# Fitting a minibinder to an NADPH-dependent FMN reductase-like domain

A site that offers small nonpolar side chains right beside charged ones poses an awkward problem: a binder has to cover the greasy surface without stranding the charges away from water. The site on this NADPH-dependent FMN reductase-like domain-containing protein from Actinomycetota was such a mixture, with an alanine-rich helix that also bore glutamates, flanked by a loop and the C-terminal tail.

Target sequence: MAVLLVVHHSPGPSLGAMLEQVLVGADAAGITGVEIRSVDALNAHASMVQAADGIILGTPANLGYMSGALKHFFDTTYNECLGATDSMPYGVFIHGESDTSGALLGITKIVTGLRWRLAQPDLSCIGAPDQSMLEACWELGAAMAAGLMDLPQA

The starting design was a helical minibinder of 93 residues: NKIVEELQKLLEEIRAIIIELFKYANKGERNDWLIAFLVFQLRLAQYIKEMKEAKSEEEKEEVEERMEKSKEKLEKEKKELKEELERRKREAQ

Computed backbone of the complex, before any changes:
């Protein structure tokens, strides 16, 4: 049983709608052998990351950076994950009102140090998510979960 | 249903391009394309279910609009995959 860990914090309406679609997509019918674990960043710890086969990170872009909660998650887990989680496939979804680039850059620097691998395109949403963005969030969840399956040759 | 048939045909065309790309790809690239293909198959199955469960013309029209947007995305993705296939064929010569 593979484990997909979703770490997120304090979803307002917009990030919450995005998170819901990520979780629904990850649990899509046809994806088998993958357990979805969703946890608030303030309650996530290194043993959860070490037990995961893939990770999705969700954050608002607060004041030009990732949420303080997601940064705290990294601060408290980095050393225990370093060398123990190499090649972790990860995905990211970010919501902001005007600019998400600082949040994305901050995450990218940390996960590069951890030697995690970007498995799906980063999702950044400015303002209220439209239907296209919500579908992309669903696809992010589904793709991350499907990537943990032992896929047959097409 | 015409849009469902169009999506199914487009998916088959994309599959054929992916099979050809396998000749020029490493395992990681193959897995990435298989994942993308599976995700769309799951999305199409969801659209078909939503069409069957729709109880009004307004609900059917909403699902069809989403399918039309998905078709536009897949046509763009097909074009990009075909261009990548042609690029790799040239590099292999």
């Amino acid at each position: 049983m593979a484990v997909l860990l979703v770490v997120h914090h304090s979803p307002g309406p917009s990030l919450g709608a995005m998170l819901e679609q990520v979780l629904v997509g990850a649990d899509a019918a046809g994806i088998t052998g993958v357990e979805i674990r969703s946890v608030d960043a303030l309650n996530a710890h290194a043993s959860m990351v070490q037990a995961a086969d893939g990770i999705i990170l969700g954050t608002p872009a607060n004041l030009g950076y990732m949420s303080g909660a997601l940064k705290h998650f990294f601060d408290t887990t980095y050393n225990e994950c370093l060398g123990a989680t190499d090649s972790m496939p990860y995905g990211v979804f970010i919501h902001g009102e005007s600019d998400t680039s600082g949040a994305l850059l901050g995450i990218t620097k940390i996960v590069t140090g951890l030697r995690w691998r970007l498995a799906q395109p980063d999702l950044s949403c400015i303002g209220a998510p439209d239907q296209s963005m919500l579908e992309a969030c669903w696809e992010l969840g589904a793709a991350m979960a499907a990537g943990l399956m032992d896929l047959p040759q097409a | 249903n015409k849009i469902v048939e169009e999506l199914q045909k487009l998916l088959e065309e994309i599959r054929a391009i992916i099979i050809e790309l396998f000749k020029y790809a490493n395992k990681g690239e193959r897995n990435d394309w298989l994942i993308a293909f599976l995700v769309f198959q799951l999305r199409l199955a969801q659209y078909i279910k939503e069409m069957k469960e729709a109880k009004s013309e307004e609900e059917k029209e909403e699902v069809e609009e989403r399918m039309e947007k998905s078709k536009e995305k897949l046509e763009k993705e097909k074009k990009e995959l075909k261009e990548e296939l042609e690029r790799r064929k040239r590099e292999a010569q």

All structures and outcomes here came from computer prediction, and none was measured in an experiment.

The binder's second helix made most of the starting contacts. Its I35 and V39 lay over the target's A142, A143 and G147, its L42 met the target's G30 and I31, and its R43 and Y47 reached the target's E135. From the third helix, R66 touched the target's Q131 and K73 paired with the target's E139. Each round began from the best design so far, and every swap was in the binder.

## Round 1: Y47->H/R66->T

This pair was predicted to be very harmful and was dropped. Y47 had hydrogen-bonded to the target's E135, whereas histidine found no lasting partner. R66 had rested against the target's Q131, which threonine only grazed. Both replacements were shorter, so lost reach was a plausible cause, though the two effects could not be separated. Closer contact between the binder's L38 and the target's A146 did not compensate.

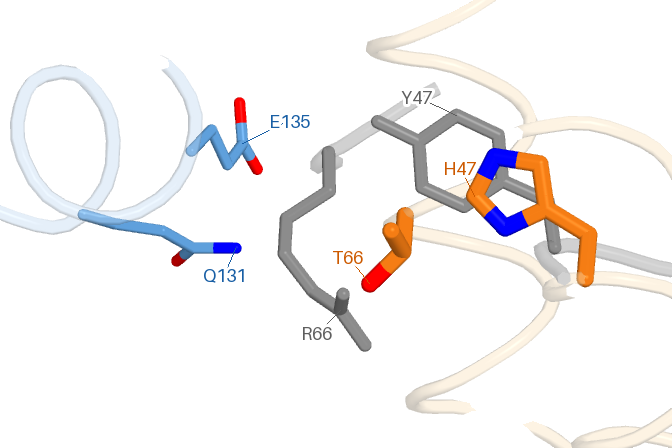
R66->T and Y47->H near the target's Q131 and E135, with old side chains in gray, new ones in orange and target residues in blue. Here and below, any dashes link polar atoms that lie close in one sampled model; the discussion ignores those that don't recur across predictions.

## Round 2: L34->M/L38->K/L42->K

These swaps were expected to reduce affinity sharply, and the model could no longer place the binder reliably. On the second helix, L34 had touched the target's A154, L38 had skimmed its A146 and L151, and L42 had covered its G30 and I31. Burying lysine among such residues costs hydration without supplying a countercharge, which probably mattered more than the conservative methionine.

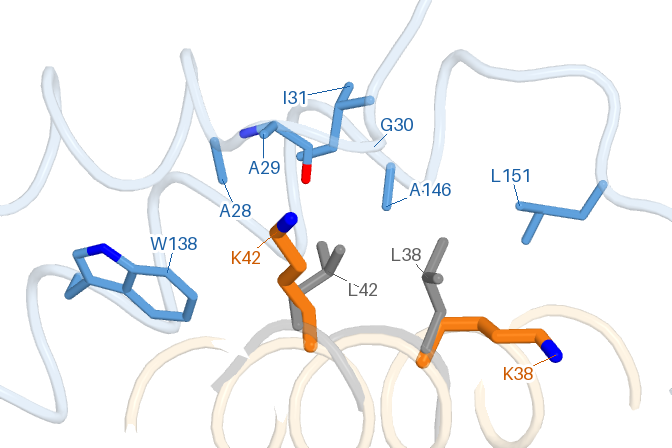
L42->K and L38->K, overlaid on the earlier design's pose, with target residues including G30, I31, A146 and L151.

## Round 3: I35->V

The variant outperformed the starting design in silico and became the best design so far. Isoleucine had contacted the target's A143, G147 and L151. Valine, one carbon smaller, kept A143 and L151 and met A146 in place of G147. Alanine and glycine let a neighboring helix approach closely, so the shorter side chain may have seated better.

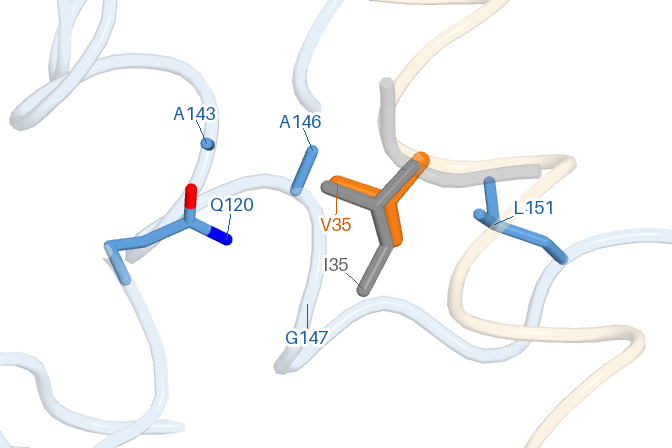
I35->V beside the target's A143, A146, G147 and L151.

## Round 4: R15->Y/L42->H/Q46->H

Binding was predicted to be severely impaired, with no trustworthy arrangement of the complex. R15, on the first helix, had only brushed the target's A154, and Q46 had made no consistent contact. L42 alone had been firmly engaged, against the target's G30 and I31. That made a polar ring at 42 the leading suspect, although it was not tested alone.

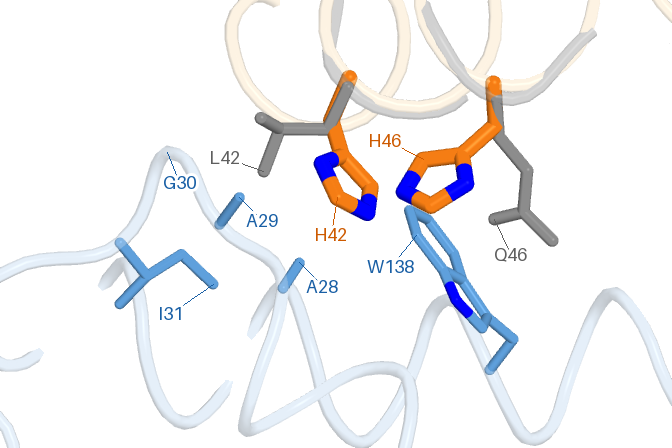
L42->H and Q46->H, overlaid on the earlier design's pose, near the target's A28, A29, G30, I31 and W138.

## Round 5: F22->W/L38->F/K73->Q

The combination underperformed in silico and was set aside. Tryptophan at 22 kept phenylalanine's contact with the target's Q153, while F38 pressed against the target's A146, M149 and L151, which leucine had only skimmed. Q73 lost the salt bridge to the target's E139, and the binder's R43 picked one up. The missing lysine or the bulkier tryptophan may have outweighed the fuller contact at 38.

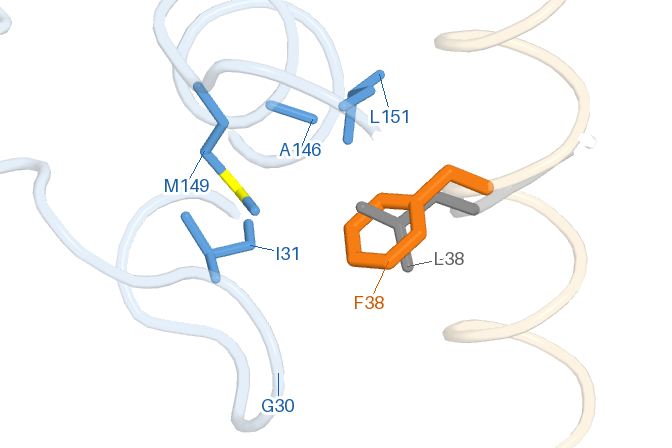
L38->F among the target's G30, I31, A146, M149 and L151.

## Round 6: N31->H/F40->R

Together these were predicted to stabilize the complex, and both were carried forward. The binder's N31 had sat loosely by the target's G147, L151 and Q153. Histidine lay against G147 and hydrogen-bonded to its backbone, which a glycine leaves readily accessible. The binder's V35 also reached G147, and its F22 met the target's A154.

Neither residue at 40 held a steady contact here, though arginine brought positive charge toward an acidic surface. The new hydrogen bond was the more visible explanation, but the credit belonged to the pair.

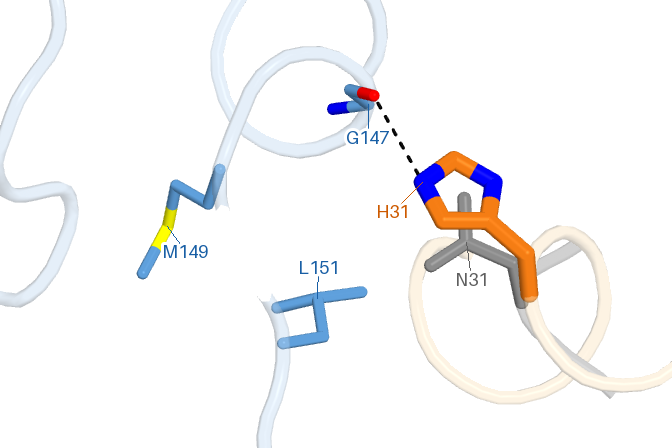
N31->H next to the target's G147, M149 and L151.

## Round 7: F22->N

This swap was predicted to be harmless but no better, so F22 stayed. Asparagine gave up the ring's contact with the target's terminal A154, while the binder's L34 settled against the target's L151. Either that offset the loss, or touching the tip of the tail was worth little.

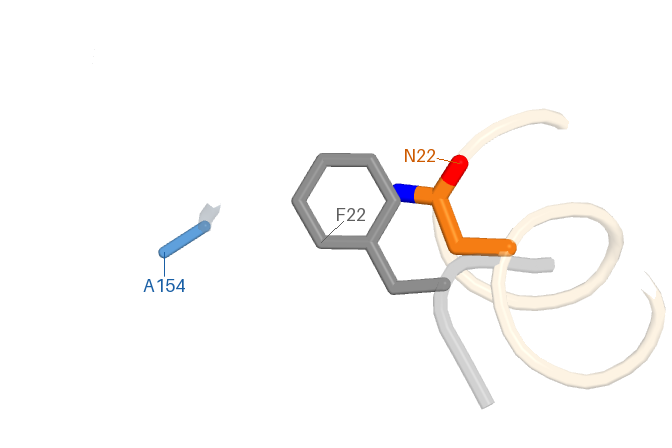
F22->N near the target's A154.

## Round 8: I19->L

Expected affinity was essentially unchanged, and I19 was retained. Neither isomer at this first-helix position made regular contact with the target, so moving the branch point apparently left the interface alone.

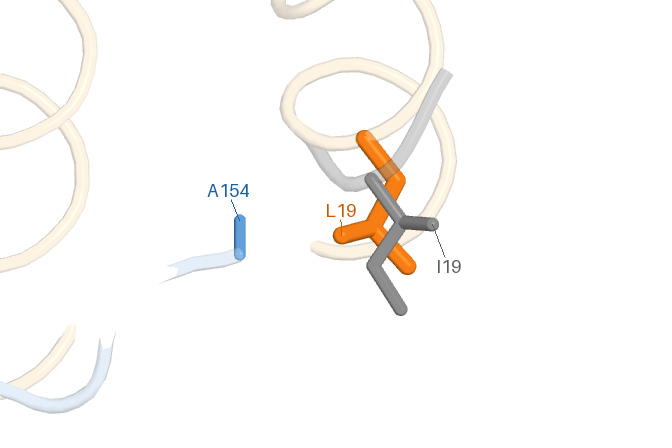
I19->L, shown with the target's A154.

## Round 9: L38->M

Methionine performed about as well as leucine in silico and was not adopted. Leucine had lightly touched the target's A146, M149 and L151, and the more flexible methionine lay against its I31 and M149. The patch seemed to accommodate either nonpolar shape.

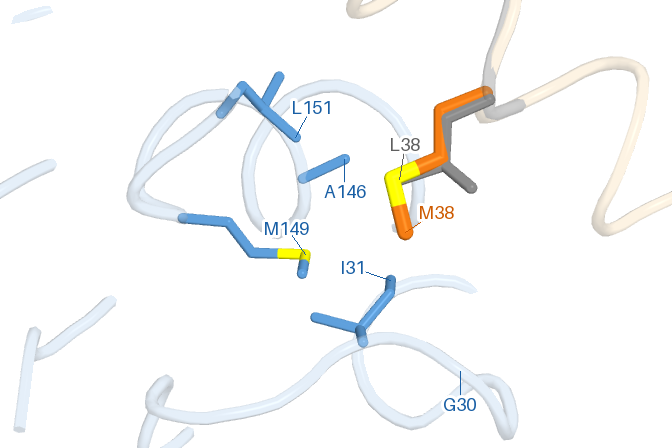
L38->M with the target's G30, I31, A146, M149 and L151.

## Round 10: V39->L/R66->M

The pair was predicted to destabilize the complex badly, leaving the binder's position uncertain. V39 had fitted against the target's E139, A142 and A143, where a longer leucine could have pushed the helices apart. R66 by then both touched the target's Q131 and formed a salt bridge with its E135, a bond that uncharged methionine cannot make. Either change could have been responsible.

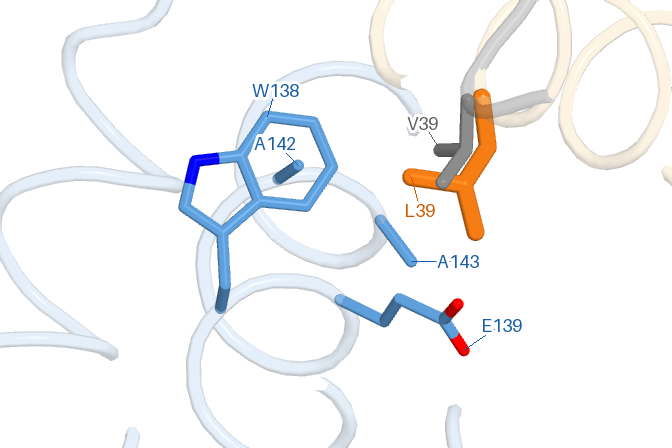
V39->L facing the target's W138, E139, A142 and A143.

## Round 11: L34->T/L38->F/R43->L

All three together were expected to enhance affinity, giving a new best design so far. T34 nestled against the target's L151 and Q153, where leucine had only brushed L151 and P152. F38 again firmed up contact with the target's A146, M149 and L151.

L43 gave up arginine's hydrogen bond to the backbone of the target's E135, but kept contact with E135 and W138 and added E139. Leucine can lie along a tryptophan ring and the nonpolar stems of glutamates, which may have made the trade worthwhile. The binder's Y47 also drew against E135, while its V39 lost E139. No single swap could be credited, particularly as F38 had also been in round 5's weaker variant.

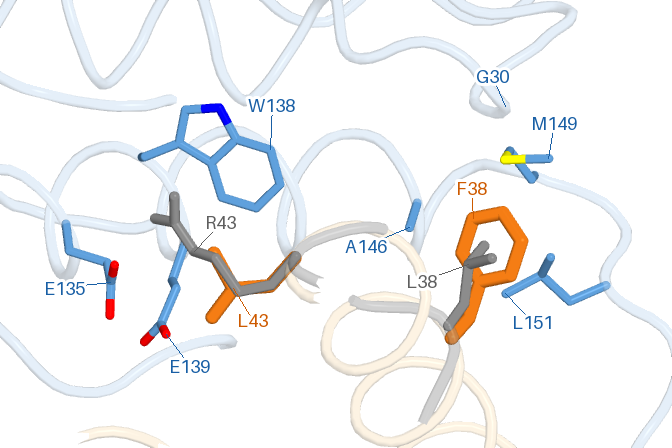
R43->L and L38->F with target residues including E135, W138, E139, A146, M149 and L151.

## Round 12: F38->E/R40->A

Predicted binding was heavily impaired, and no dependable docking emerged. Glutamate replaced the ring that had covered the target's A146, M149 and L151, presumably putting an unpaired charge on nonpolar surface. Alanine removed a salt bridge that R40 had by then formed with the target's E139. Both changes could have hurt.

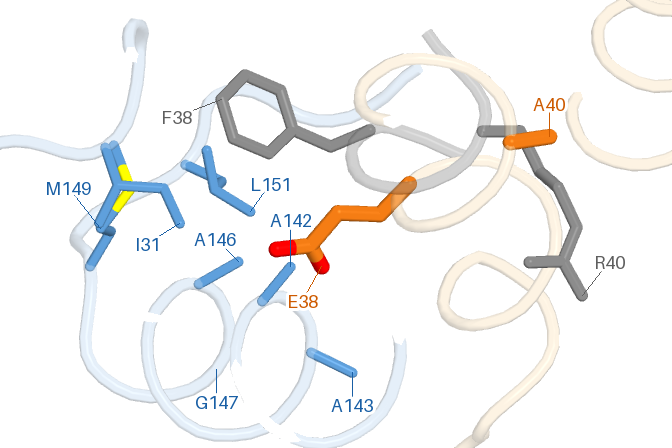
F38->E and R40->A, overlaid on the earlier design's pose, with target residues including A143, A146, M149 and L151.

## Round 13: F38->V/L43->V

The two valines were predicted to be harmful and were discarded. V38 scarcely reached the target's A146, M149 and L151, and V43 kept its W138 and E139 but lost E135. The binder's V39 also left the target's A142, and its Y47 lost both its hydrogen bond and its packing with E135. Shortening both side chains appeared to loosen the helix beyond the swapped positions.

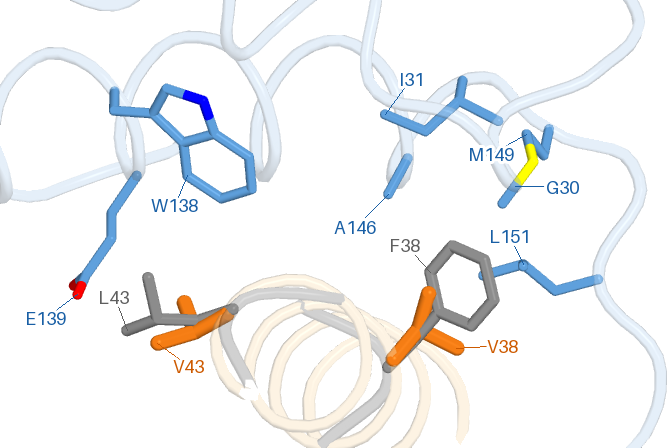
F38->V and L43->V near target residues including W138, E139, A146, M149 and L151.

## Round 14: R30->W

This variant underperformed the best design so far in silico. The binder's R30 had just grazed the target's Q153, and tryptophan lay firmly against it, so the contacts did not explain the decline. A large hydrophobic ring may simply have suited this polar edge poorly.

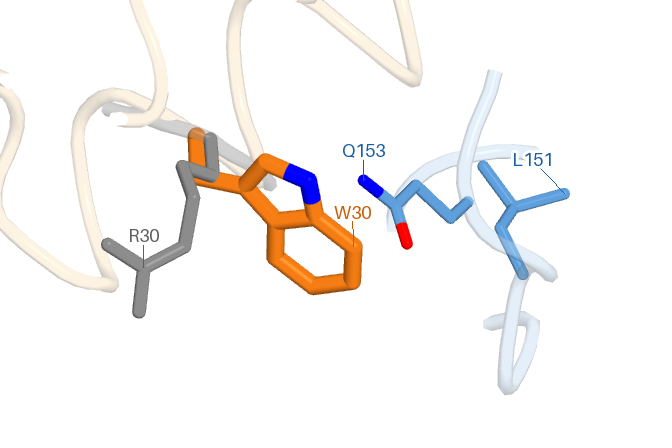
R30->W beside the target's L151 and Q153.

## Round 15: R30->Q/F38->L/E62->K

The set was predicted to be neutral and was not kept. Q30 and, on the third helix, K62 lost faint contacts with the target's Q153 and Q131, respectively. L38 returned to a light touch on the target's A146, M149 and L151. Unless the other swaps masked a loss, phenylalanine's fuller contact was not essential.

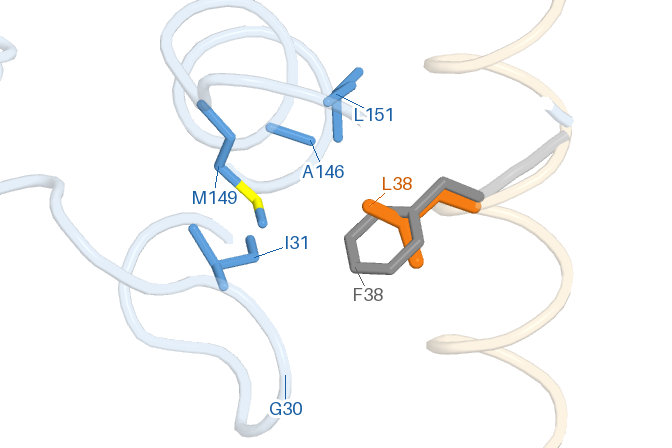
F38->L with the target's G30, I31, A146, M149 and L151.

## Round 16: R15->Q/F22->I/R66->N

These swaps were expected to reduce affinity and were left behind. Q15 lost a marginal contact with the target's A154, and I22 only skimmed its Q153 and A154, where phenylalanine had rested on Q153. N66 still met the target's Q131 but could not form the salt bridge to E135.

The binder's K73 took over that pairing and its V39 regained the target's E139, but its Y47 no longer lay snugly against E135. Since removing F22 had been tolerated in round 7, losing R66 was the likelier cause.

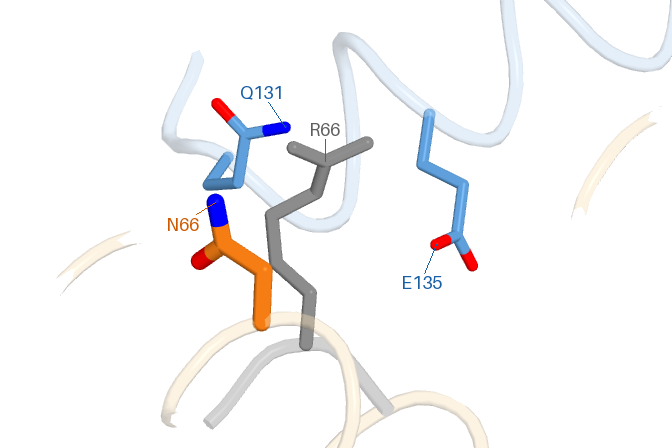
R66->N near the target's Q131 and E135.

## Round 17: T34->L/L42->F

The pair was predicted to impair binding greatly and was rejected. L34 kept the target's L151 but lost Q153. F42 spread from leucine's partner, the target's I31, onto its G30 and M149, while the binder's F38 lost A146 and M149. The new ring may have crowded F38 out. Earlier best designs had carried L34, which also pointed toward position 42, though without isolating it.

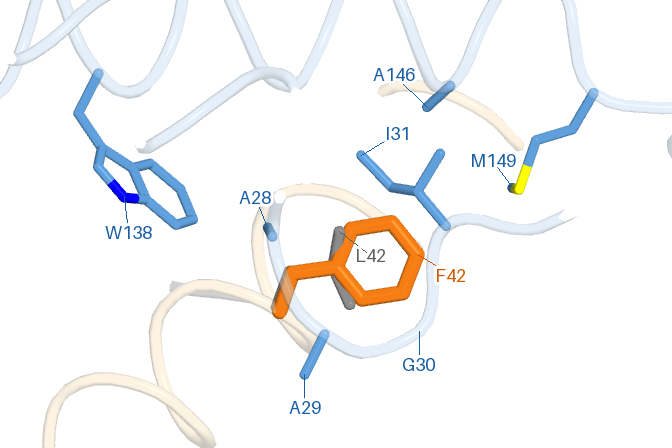
L42->F among target residues including G30, I31, W138, A146 and M149.

## What the target wants from a binder

The best design overall came from round 11 and carried N31->H/L34->T/I35->V/L38->F/F40->R/R43->L. It far outperformed the start in silico, with a confidently modelled interface.

Final sequence: NKIVEELQKLLEEIRAIIIELFKYANKGERHDWTVAFFVRQLLLAQYIKEMKEAKSEEEKEEVEERMEKSKEKLEKEKKELKEELERRKREAQ

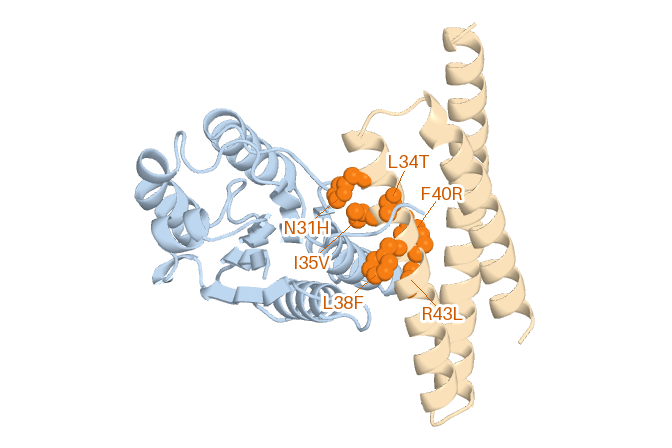
The whole final complex, with the target in pale blue, the binder in pale orange and side chains that differ from the start as orange spheres.

The predictions favored a closely fitted nonpolar face on the binder's second helix. Small valines at 35 and 39 suited the target's A142, A143, A146 and G147. Position 38 took phenylalanine, leucine or methionine near the target's M149, while leucine served at 42 against the target's I31 and at 43 against its W138.

Around that face, the favored design had polar partners: H31 for the backbone of the target's G147, T34 by its L151 and Q153, R40 for its E139, and Y47 and R66 for its E135. The first helix's contacts with the target's tail seemed to matter little.

The predictions argued against charge or a short valine at 38, a polar or bulkier residue at 42, a longer one at 39, tryptophan at binder position 30, and giving up Y47 or R66. Apart from the tryptophan, those warnings rested on combined swaps, so they were less certain for any one position.